The target is a CopC domain-containing protein from Paraburkholderia.

Target sequence: MKPIDSSRLSPRASRAARVAAACATALAFSSIAFAHALPTSREPAPNATVSAPNQVTIHFSEPLEPAFSKITLTDANSGAAVAGTSEVDPQDKKTMHLAVQTLAPGRYTVHWNVVASDGHRTHGDYAFTVK

Starting nanobody, numbered sequentially along its chain: QLQLVESGGGLVQAGGSLRLSCTASGSVFAMGWFRQGPGKEREFVASIIVSSGRTYYVDSVKGRFTISRDNAKNTLYLQMNSLKSEDTAVYYCAAKQLVSGSLEDHWGKGTRVTVSS

Backbone model:
């Protein structure tokens, strides 16, 4: 005669509930992590095809520290750096501009690396195409 | 290559003061301090634009920390007053230098600050 362990049956019923709870916790945790500066709009837009712009503009969710925040641009085909100087907009601390000279037709990668005024650092990249 | 040499870190009681120094080996556009606490990402503390002398601080240190620079000695300072346990970190000197038409970030090796209760 083998006794049946009656406690073994309870944990099976909650597997779906544990997975759902884990998913909900992960989503809530992700929402709490937004204390960093992140792009809210980008001009040119990601993956856009545009006439040669004279600047790249990124609007951010938080005010930026101007000494250590930057935008740079590379030619996506050659990897070569494109000359240009970025600055935080003097009239809007959430906005950065990268002034560029005439861009030849091609694909370009924008790189941004910024410091929010609360001290957190963020970075990312995206691309656009010049026709 | 630009060299940044920090000094002045140490162990200090809460409520105490420390002064950090960083000497740069060449001309720089801006300098600043970042810090990395245990288990945390490196975060901005304070910066100064060399040409204008304008300063910027993270909110958590305003009124307690003062960034300054001796231009003749090419040396950056951080005066840290009213220190708290949350200020415990490795403090990194940072500089922005113009190299071949681009502004580049440079980092020191860091100096440790420990604030004890």
């Amino acid at each position: 005669m083998k006794p049946i362990d009656s406690s073994r049956l309870s944990p099976r019923a909650s597997r779906a509930a544990r997975v759902a709870a884990a998913c909900a916790t992960a989503l809530a945790f992700s929402s709490i992590a937004f204390a960093h500066a992140l792009p809210t709009s980008r001009e040119p837009a990601p993956n856009a095809t545009v006439s040669a712009p004279n600047q790249v503009t990124i609007h951010f969710s938080e005010p930026l520290e101007p000494a250590f925040s930057k935008i740079t641009l590379t030619d996506a085909n050659s990897g070569a750096a494109v000359a240009g100087t970025s600055e935080v907009d003097p009239q809007d601390k959430k906005t950065m501009h990268l002034a560029v000279q005439t861009l030849a037709p091609g694909r370009y990668t924008v790189h941004w690396n910024v410091v929010a005024s609360d001290g957190h650092r963020t970075h990312g990249d995206y691309a656009f195409t010049v026709k | 290559q630009l060299q940044l040499v920090e000094s002045g870190g140490g162990l200090v009681q809460a409520g105490g003061s420390l002064r950090l120094s960083c000497t740069a080996s060449g001309s720089v556009f801006a300098m600043g301090w970042f810090r990395q606490g245990p288990g945390k990402e490196r975060e901005f503390v304070a910066s100064i634009i060399v040409s204008s002398g304008r300063t910027y601080y993270v909110d958590s240190v305003k009124g307690r920390f003062t960034i300054s620079r001796d231009n003749a000695k090419n040396t950056l300072y951080l005066q840290m007053n009213s220190l708290k346990s949350e200020d415990t970190a490795v403090y990194y000197c940072a500089a922005k230098q113009l190299v071949s038409g681009s502004l580049e970030d440079h980092w020191g090796k860091g100096t440790r600050v420990t604030v004890s209760s």

All structures, and the effect of every substitution, are computed rather than measured.

## Design 1: Y56P

The binder's Y56, which rests against target P66, becomes proline. This design is predicted to bind far more weakly than the start, which remains the running best. No reliable complex emerges. Proline removes both the aromatic ring and a backbone NH, so the contact or the local fold could suffer.

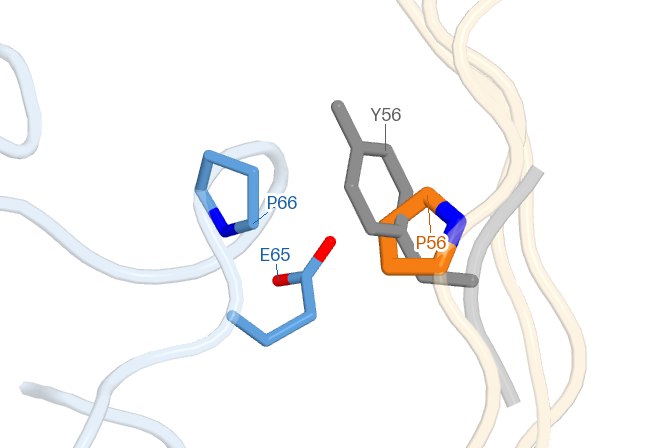
Y56P near target E65 and P66, with the old side chain gray, the new one orange and target residues blue. These views use one predicted model apiece and draw its polar contacts as dashes; the text follows the consensus of the predictions, so the two can differ.

## Design 2: G32I+A95D

Binder G32 and A95 each graze target F68. Replacing them with isoleucine and aspartate is computed to be strongly unfavorable, and the binder's placement becomes uncertain. Added bulk or a poorly solvated charge might be responsible, but the two cannot be separated.

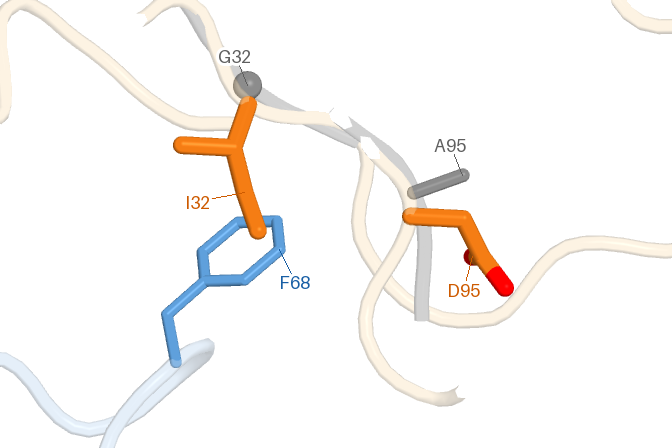
G32I+A95D laid onto the earlier design's pose, beside target F68.

## Design 3: Y56I

Isoleucine replaces the binder tyrosine that lies against target P66. The substitution is predicted to weaken binding greatly, leaving no dependable arrangement to inspect. Hydrophobicity alone seems a poor substitute for a flat ring, which can stack against proline.

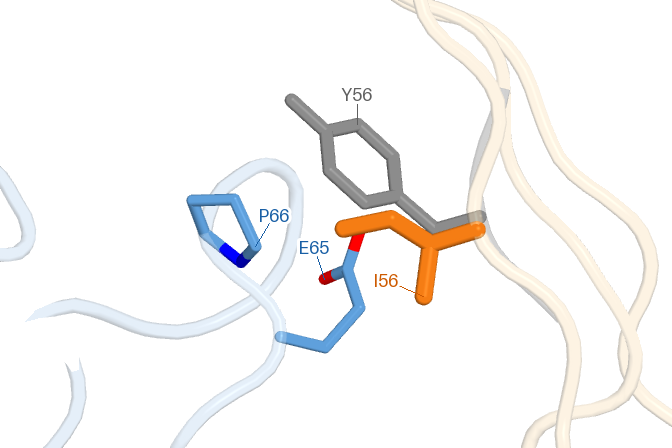
Y56I beside target E65 and P66.

## Design 4: S47K+Y56S

Binder S47 hydrogen-bonds to target E65 and contacts F68, while binder Y56 meets target P66. With lysine and serine in their places, predicted binding is much weaker and the complex is ill defined. Lysine could in principle pair with E65, but it may be too long here, and the missing tyrosine could equally explain the loss.

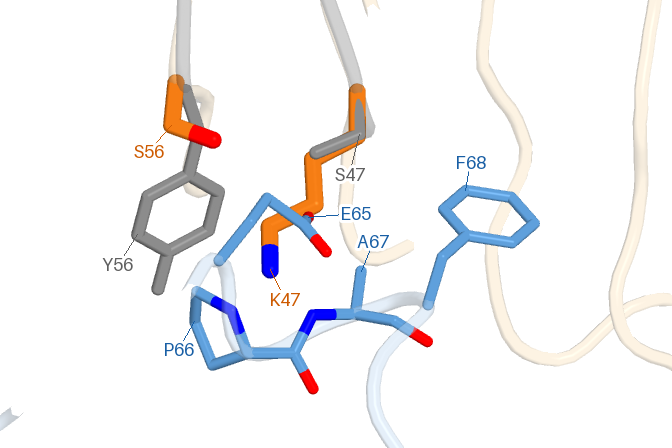
S47K+Y56S laid onto the earlier design's pose, with target E65, P66, A67 and F68.

## Design 5: D105N

Binder D105, which forms salt bridges with target K70 and R121, becomes a neutral amide. Predicted binding is essentially unchanged, and the start stays the running best. N105 only brushes target F68 and K70, but binder E104 now pairs with K70, while binder R42 approaches the like-charged target R121. The neighboring acid may compensate for the lost charge.

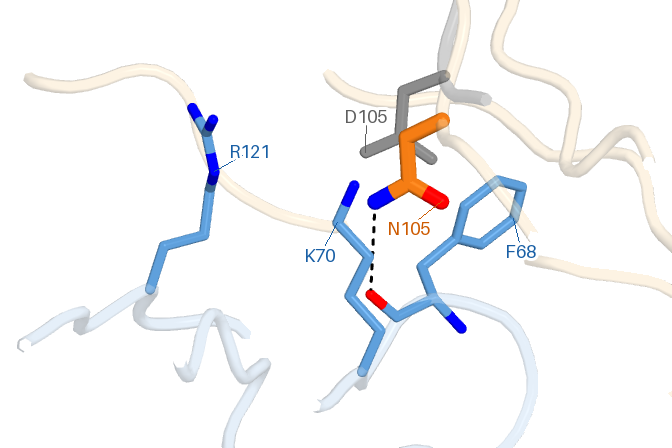
D105N with target F68, K70 and R121.

## Design 6: A94Y

The methyl group of binder A94 sits against target F68. Tyrosine here is computed to be highly unfavorable, and no convincing binding mode remains. The small alanine probably leaves room for the target's ring that a second ring would take away.

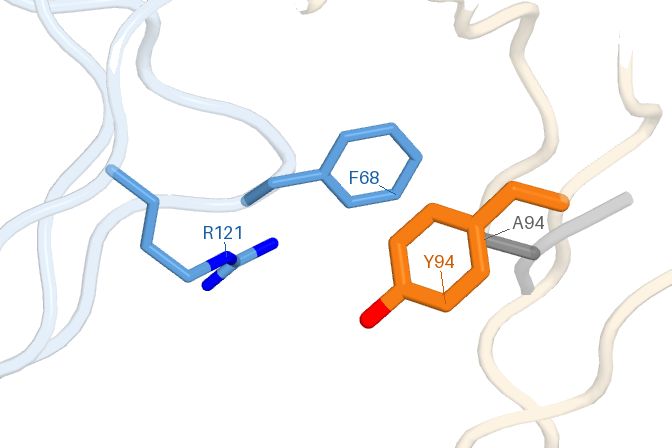
A94Y with target F68 and R121.

## Design 7: Y56E

Glutamate takes the place of binder Y56, the partner of target P66. The design is predicted to bind far more weakly, with no trustworthy orientation. A flexible, charged side chain is presumably a poor match for proline's nonpolar ring.

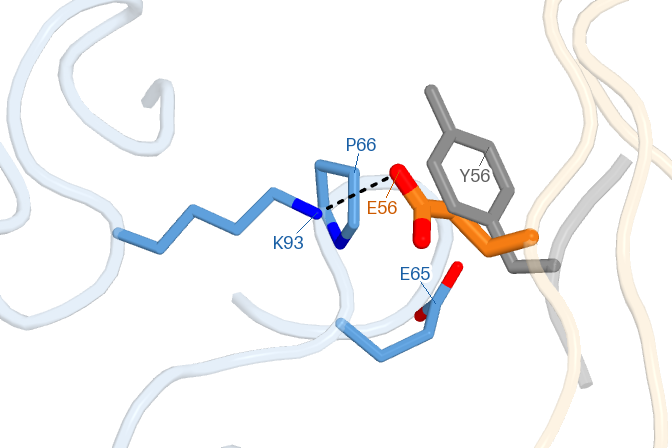
Y56E with target E65, P66 and K93.

## Design 8: I49V+A95L

This design shortens binder I49, which contacts target A67, and enlarges binder A95, which skims target F68. The pair is predicted to weaken binding, though less severely than the earlier losses. V49 still meets A67 and L95 still only skims F68, but the binder shifts on the target. The contacts do not explain the decline or single out either substitution.

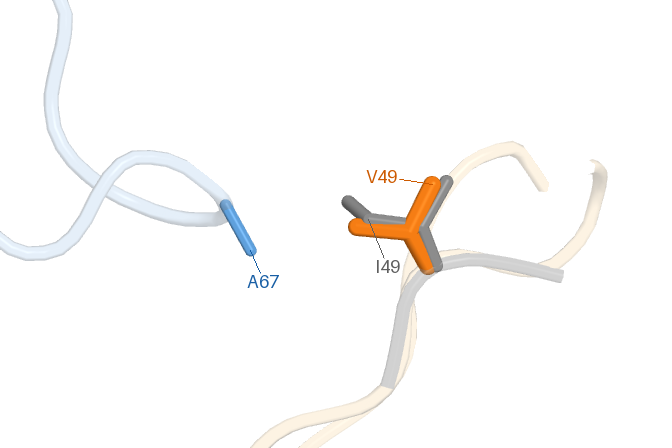
I49V beside target A67.

## Design 9: A30R

Binder A30, in glancing contact with target A67 and F68, becomes arginine. The computed effect is strongly unfavorable, so the running best is still the start. The binder cannot be placed reliably, perhaps because a long, charged side chain fits badly beside this nonpolar part of the loop.

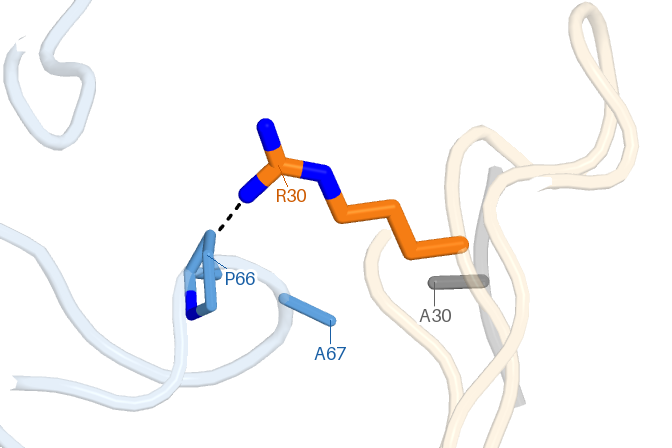
A30R near target P66 and A67.

## Design 10: K96R

Binder K96 hydrogen-bonds to the backbone of target A67 and leans on F68. With arginine here, the design is predicted to bind far more tightly and becomes the running best, so K96R is carried forward.

R96 hydrogen-bonds to the backbone of target A67, F68 and S69 and lies against F68 and K70. Binder W107 also gains contact with target R121. The broad guanidinium group can reach several backbone carbonyls at once, which likely outweighs its closeness to the positive K70.

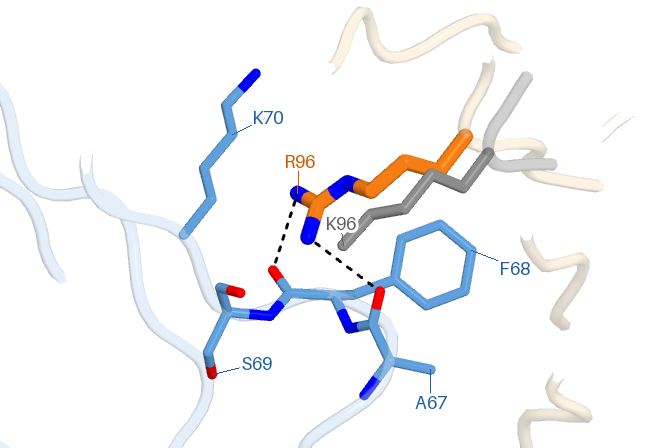
K96R with target A67, F68, S69 and K70.

## Design 11: Y56M+G101W

Binder Y56, against target P66, becomes methionine, and binder G101, lightly touching target A83, G84 and T85, becomes tryptophan. Relative to the running best, this is predicted to weaken binding sharply. M56 contacts target E65 and P66, while W101 only brushes A83 and G84. The result fits a preference for tyrosine at 56, though losing glycine's flexibility could also matter.

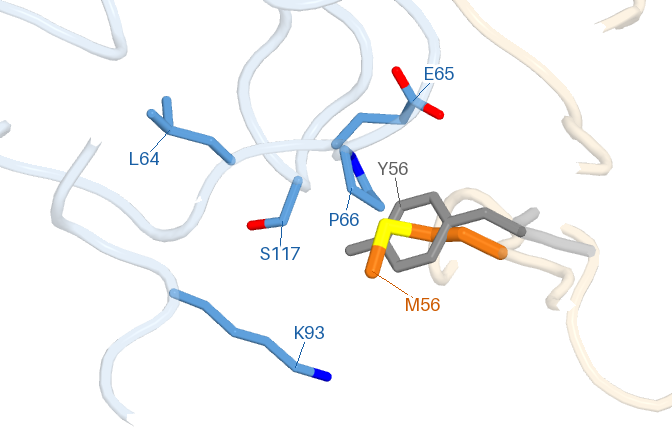
Y56M with target L64, E65, P66, K93 and S117.

## Design 12: A30K

Lysine replaces binder A30 at the fringe of target A67 and F68. Much weaker binding is predicted, and the geometry of the complex is uncertain. As with arginine, length or positive charge seems poorly tolerated here.

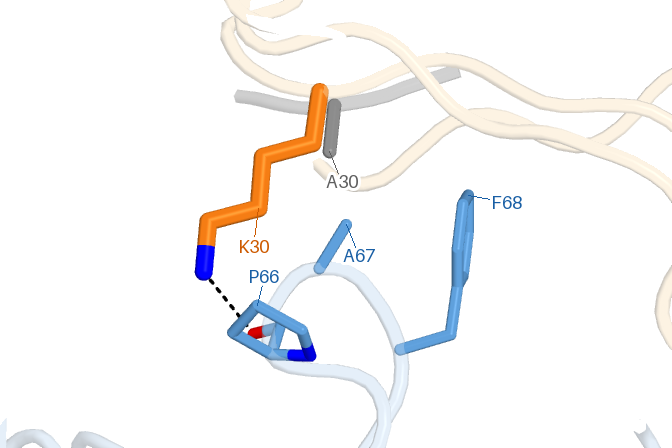
A30K with target P66, A67 and F68.

## Design 13: G32K

Binder G32, which just reaches target F68, becomes lysine. This is computed to be very unfavorable and yields no credible complex. Both this and the earlier design containing G32I are consistent with there being little room for a side chain.

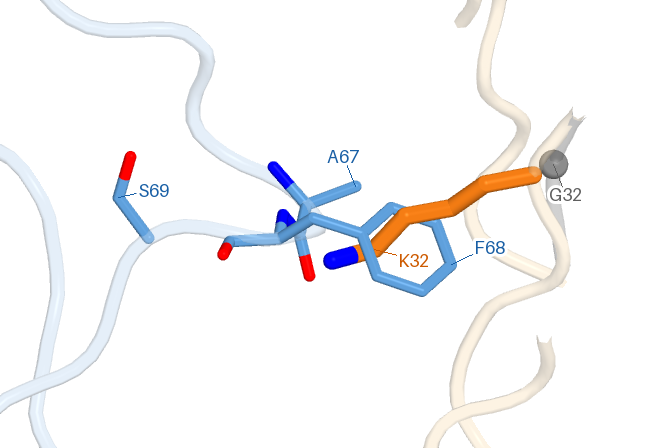
G32K laid onto the earlier design's pose, with target A67, F68 and S69.

## Design 14: S47Y

Tyrosine replaces binder S47, which hydrogen-bonds to target E65 and touches F68. The design is predicted to bind far more weakly, without a well-defined placement. Tyrosine keeps a hydroxyl but carries it much farther out, so it probably misses E65 and crowds F68.

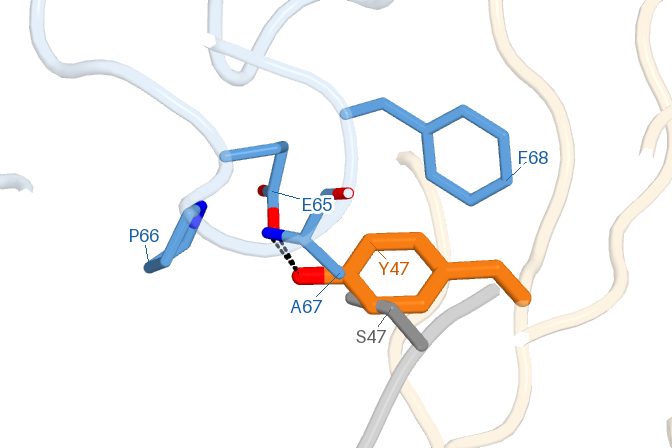
S47Y with target E65, P66, A67 and F68.

## Design 15: S102I

Binder S102 has no consistent partner on the target. Isoleucine here is predicted to strengthen binding, and S102I joins K96R in the running best. I102 settles against target A81, suggesting that a nonpolar side chain can usefully extend the interface to this second target loop.

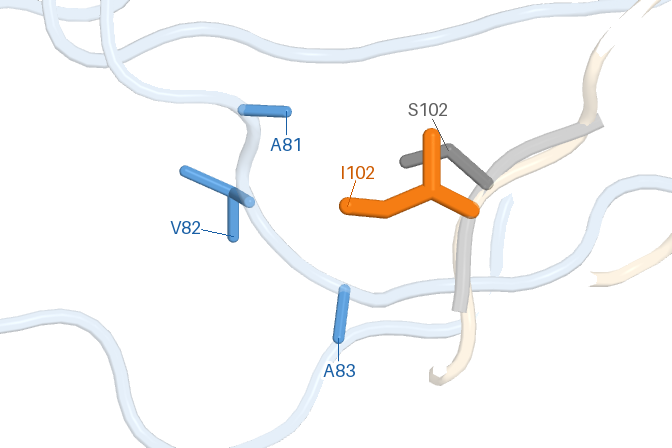
S102I with target A81, V82 and A83.

## Design 16: R96D

Binder R96, which hydrogen-bonds to the target backbone from A67 to S69 and lies against F68 and K70, becomes aspartate. The charge reversal is computed to be strongly unfavorable, and arginine stays.

D96 touches target F68 and forms a salt bridge with K70. Binder D105 also pairs with target R121, and binder R42 no longer sits near that like charge. Yet the hydrogen bonds from position 96 to the backbone are gone, and they appear to matter more than the improved charge pairing.

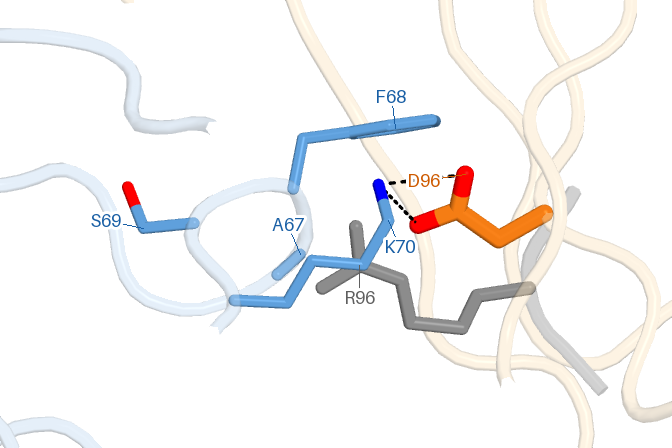
R96D with target A67, F68, S69 and K70.

## Design 17: F29K+L103F

Binder F29, which makes no lasting target contact, becomes lysine, and binder L103, which rests on target K70, becomes phenylalanine. The design is predicted to bind more tightly than the running best, and both substitutions are kept. F103 lies against target T85, while K29 also lacks a steady partner. The new ring contact is a plausible cause, but neither substitution is tested alone.

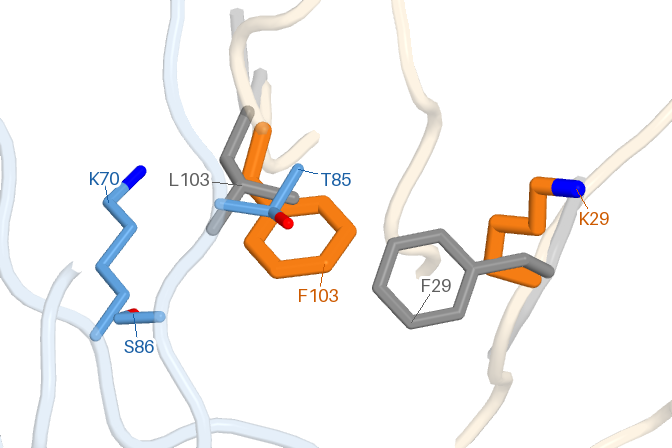
F29K+L103F with target K70, T85 and S86.

## The final design

The best design overall carries F29K+K96R+S102I+L103F. Its interface is modelled with confidence, and it is predicted to bind far more tightly than the start.

Final sequence: QLQLVESGGGLVQAGGSLRLSCTASGSVKAMGWFRQGPGKEREFVASIIVSSGRTYYVDSVKGRFTISRDNAKNTLYLQMNSLKSEDTAVYYCAARQLVSGIFEDHWGKGTRVTVSS

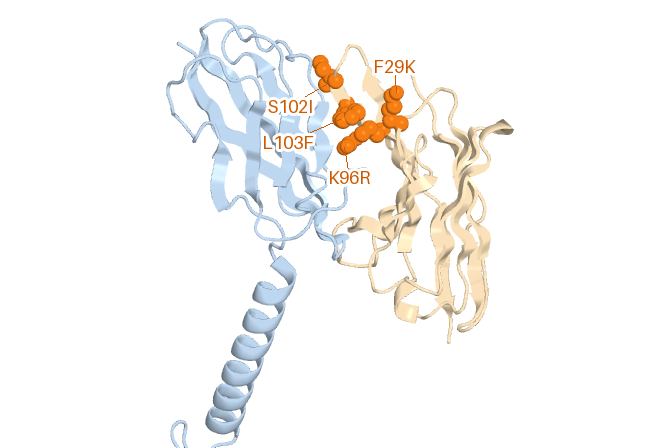
The whole final complex, with the target pale blue, the binder pale orange and side chains that differ from the start as orange spheres.

## What this target wants

The predictions favor a binder that surrounds target F68 and satisfies the backbone of its loop. Binder A30, F34, S47, A94 and R96 all contact that residue. Arginine is the preferred side chain at 96, apparently for its backbone hydrogen bonds. Along the same target loop, the favored partners are a small hydroxyl at binder position 47 for E65 and tyrosine at 56 for P66.

Binder F44 contacts target E65, V115 and G119 and makes a main-chain hydrogen bond with G119, while binder V58 and W107 meet target D118 and R121, respectively. These positions, like F34, are never varied, so their preferences are untested.

At the edge, the predictions favor isoleucine at binder position 102 against target A81 and possibly phenylalanine at 103 against target T85. Next to them, binder G101 makes a main-chain hydrogen bond with target G84. The charge on binder D105 looks dispensable, at least when binder E104 can pair with target K70.

The predictions argue against large side chains at binder positions 30, 32, 47 and 94, against replacing Y56, and against trading the backbone hydrogen bonds of R96 for a salt bridge.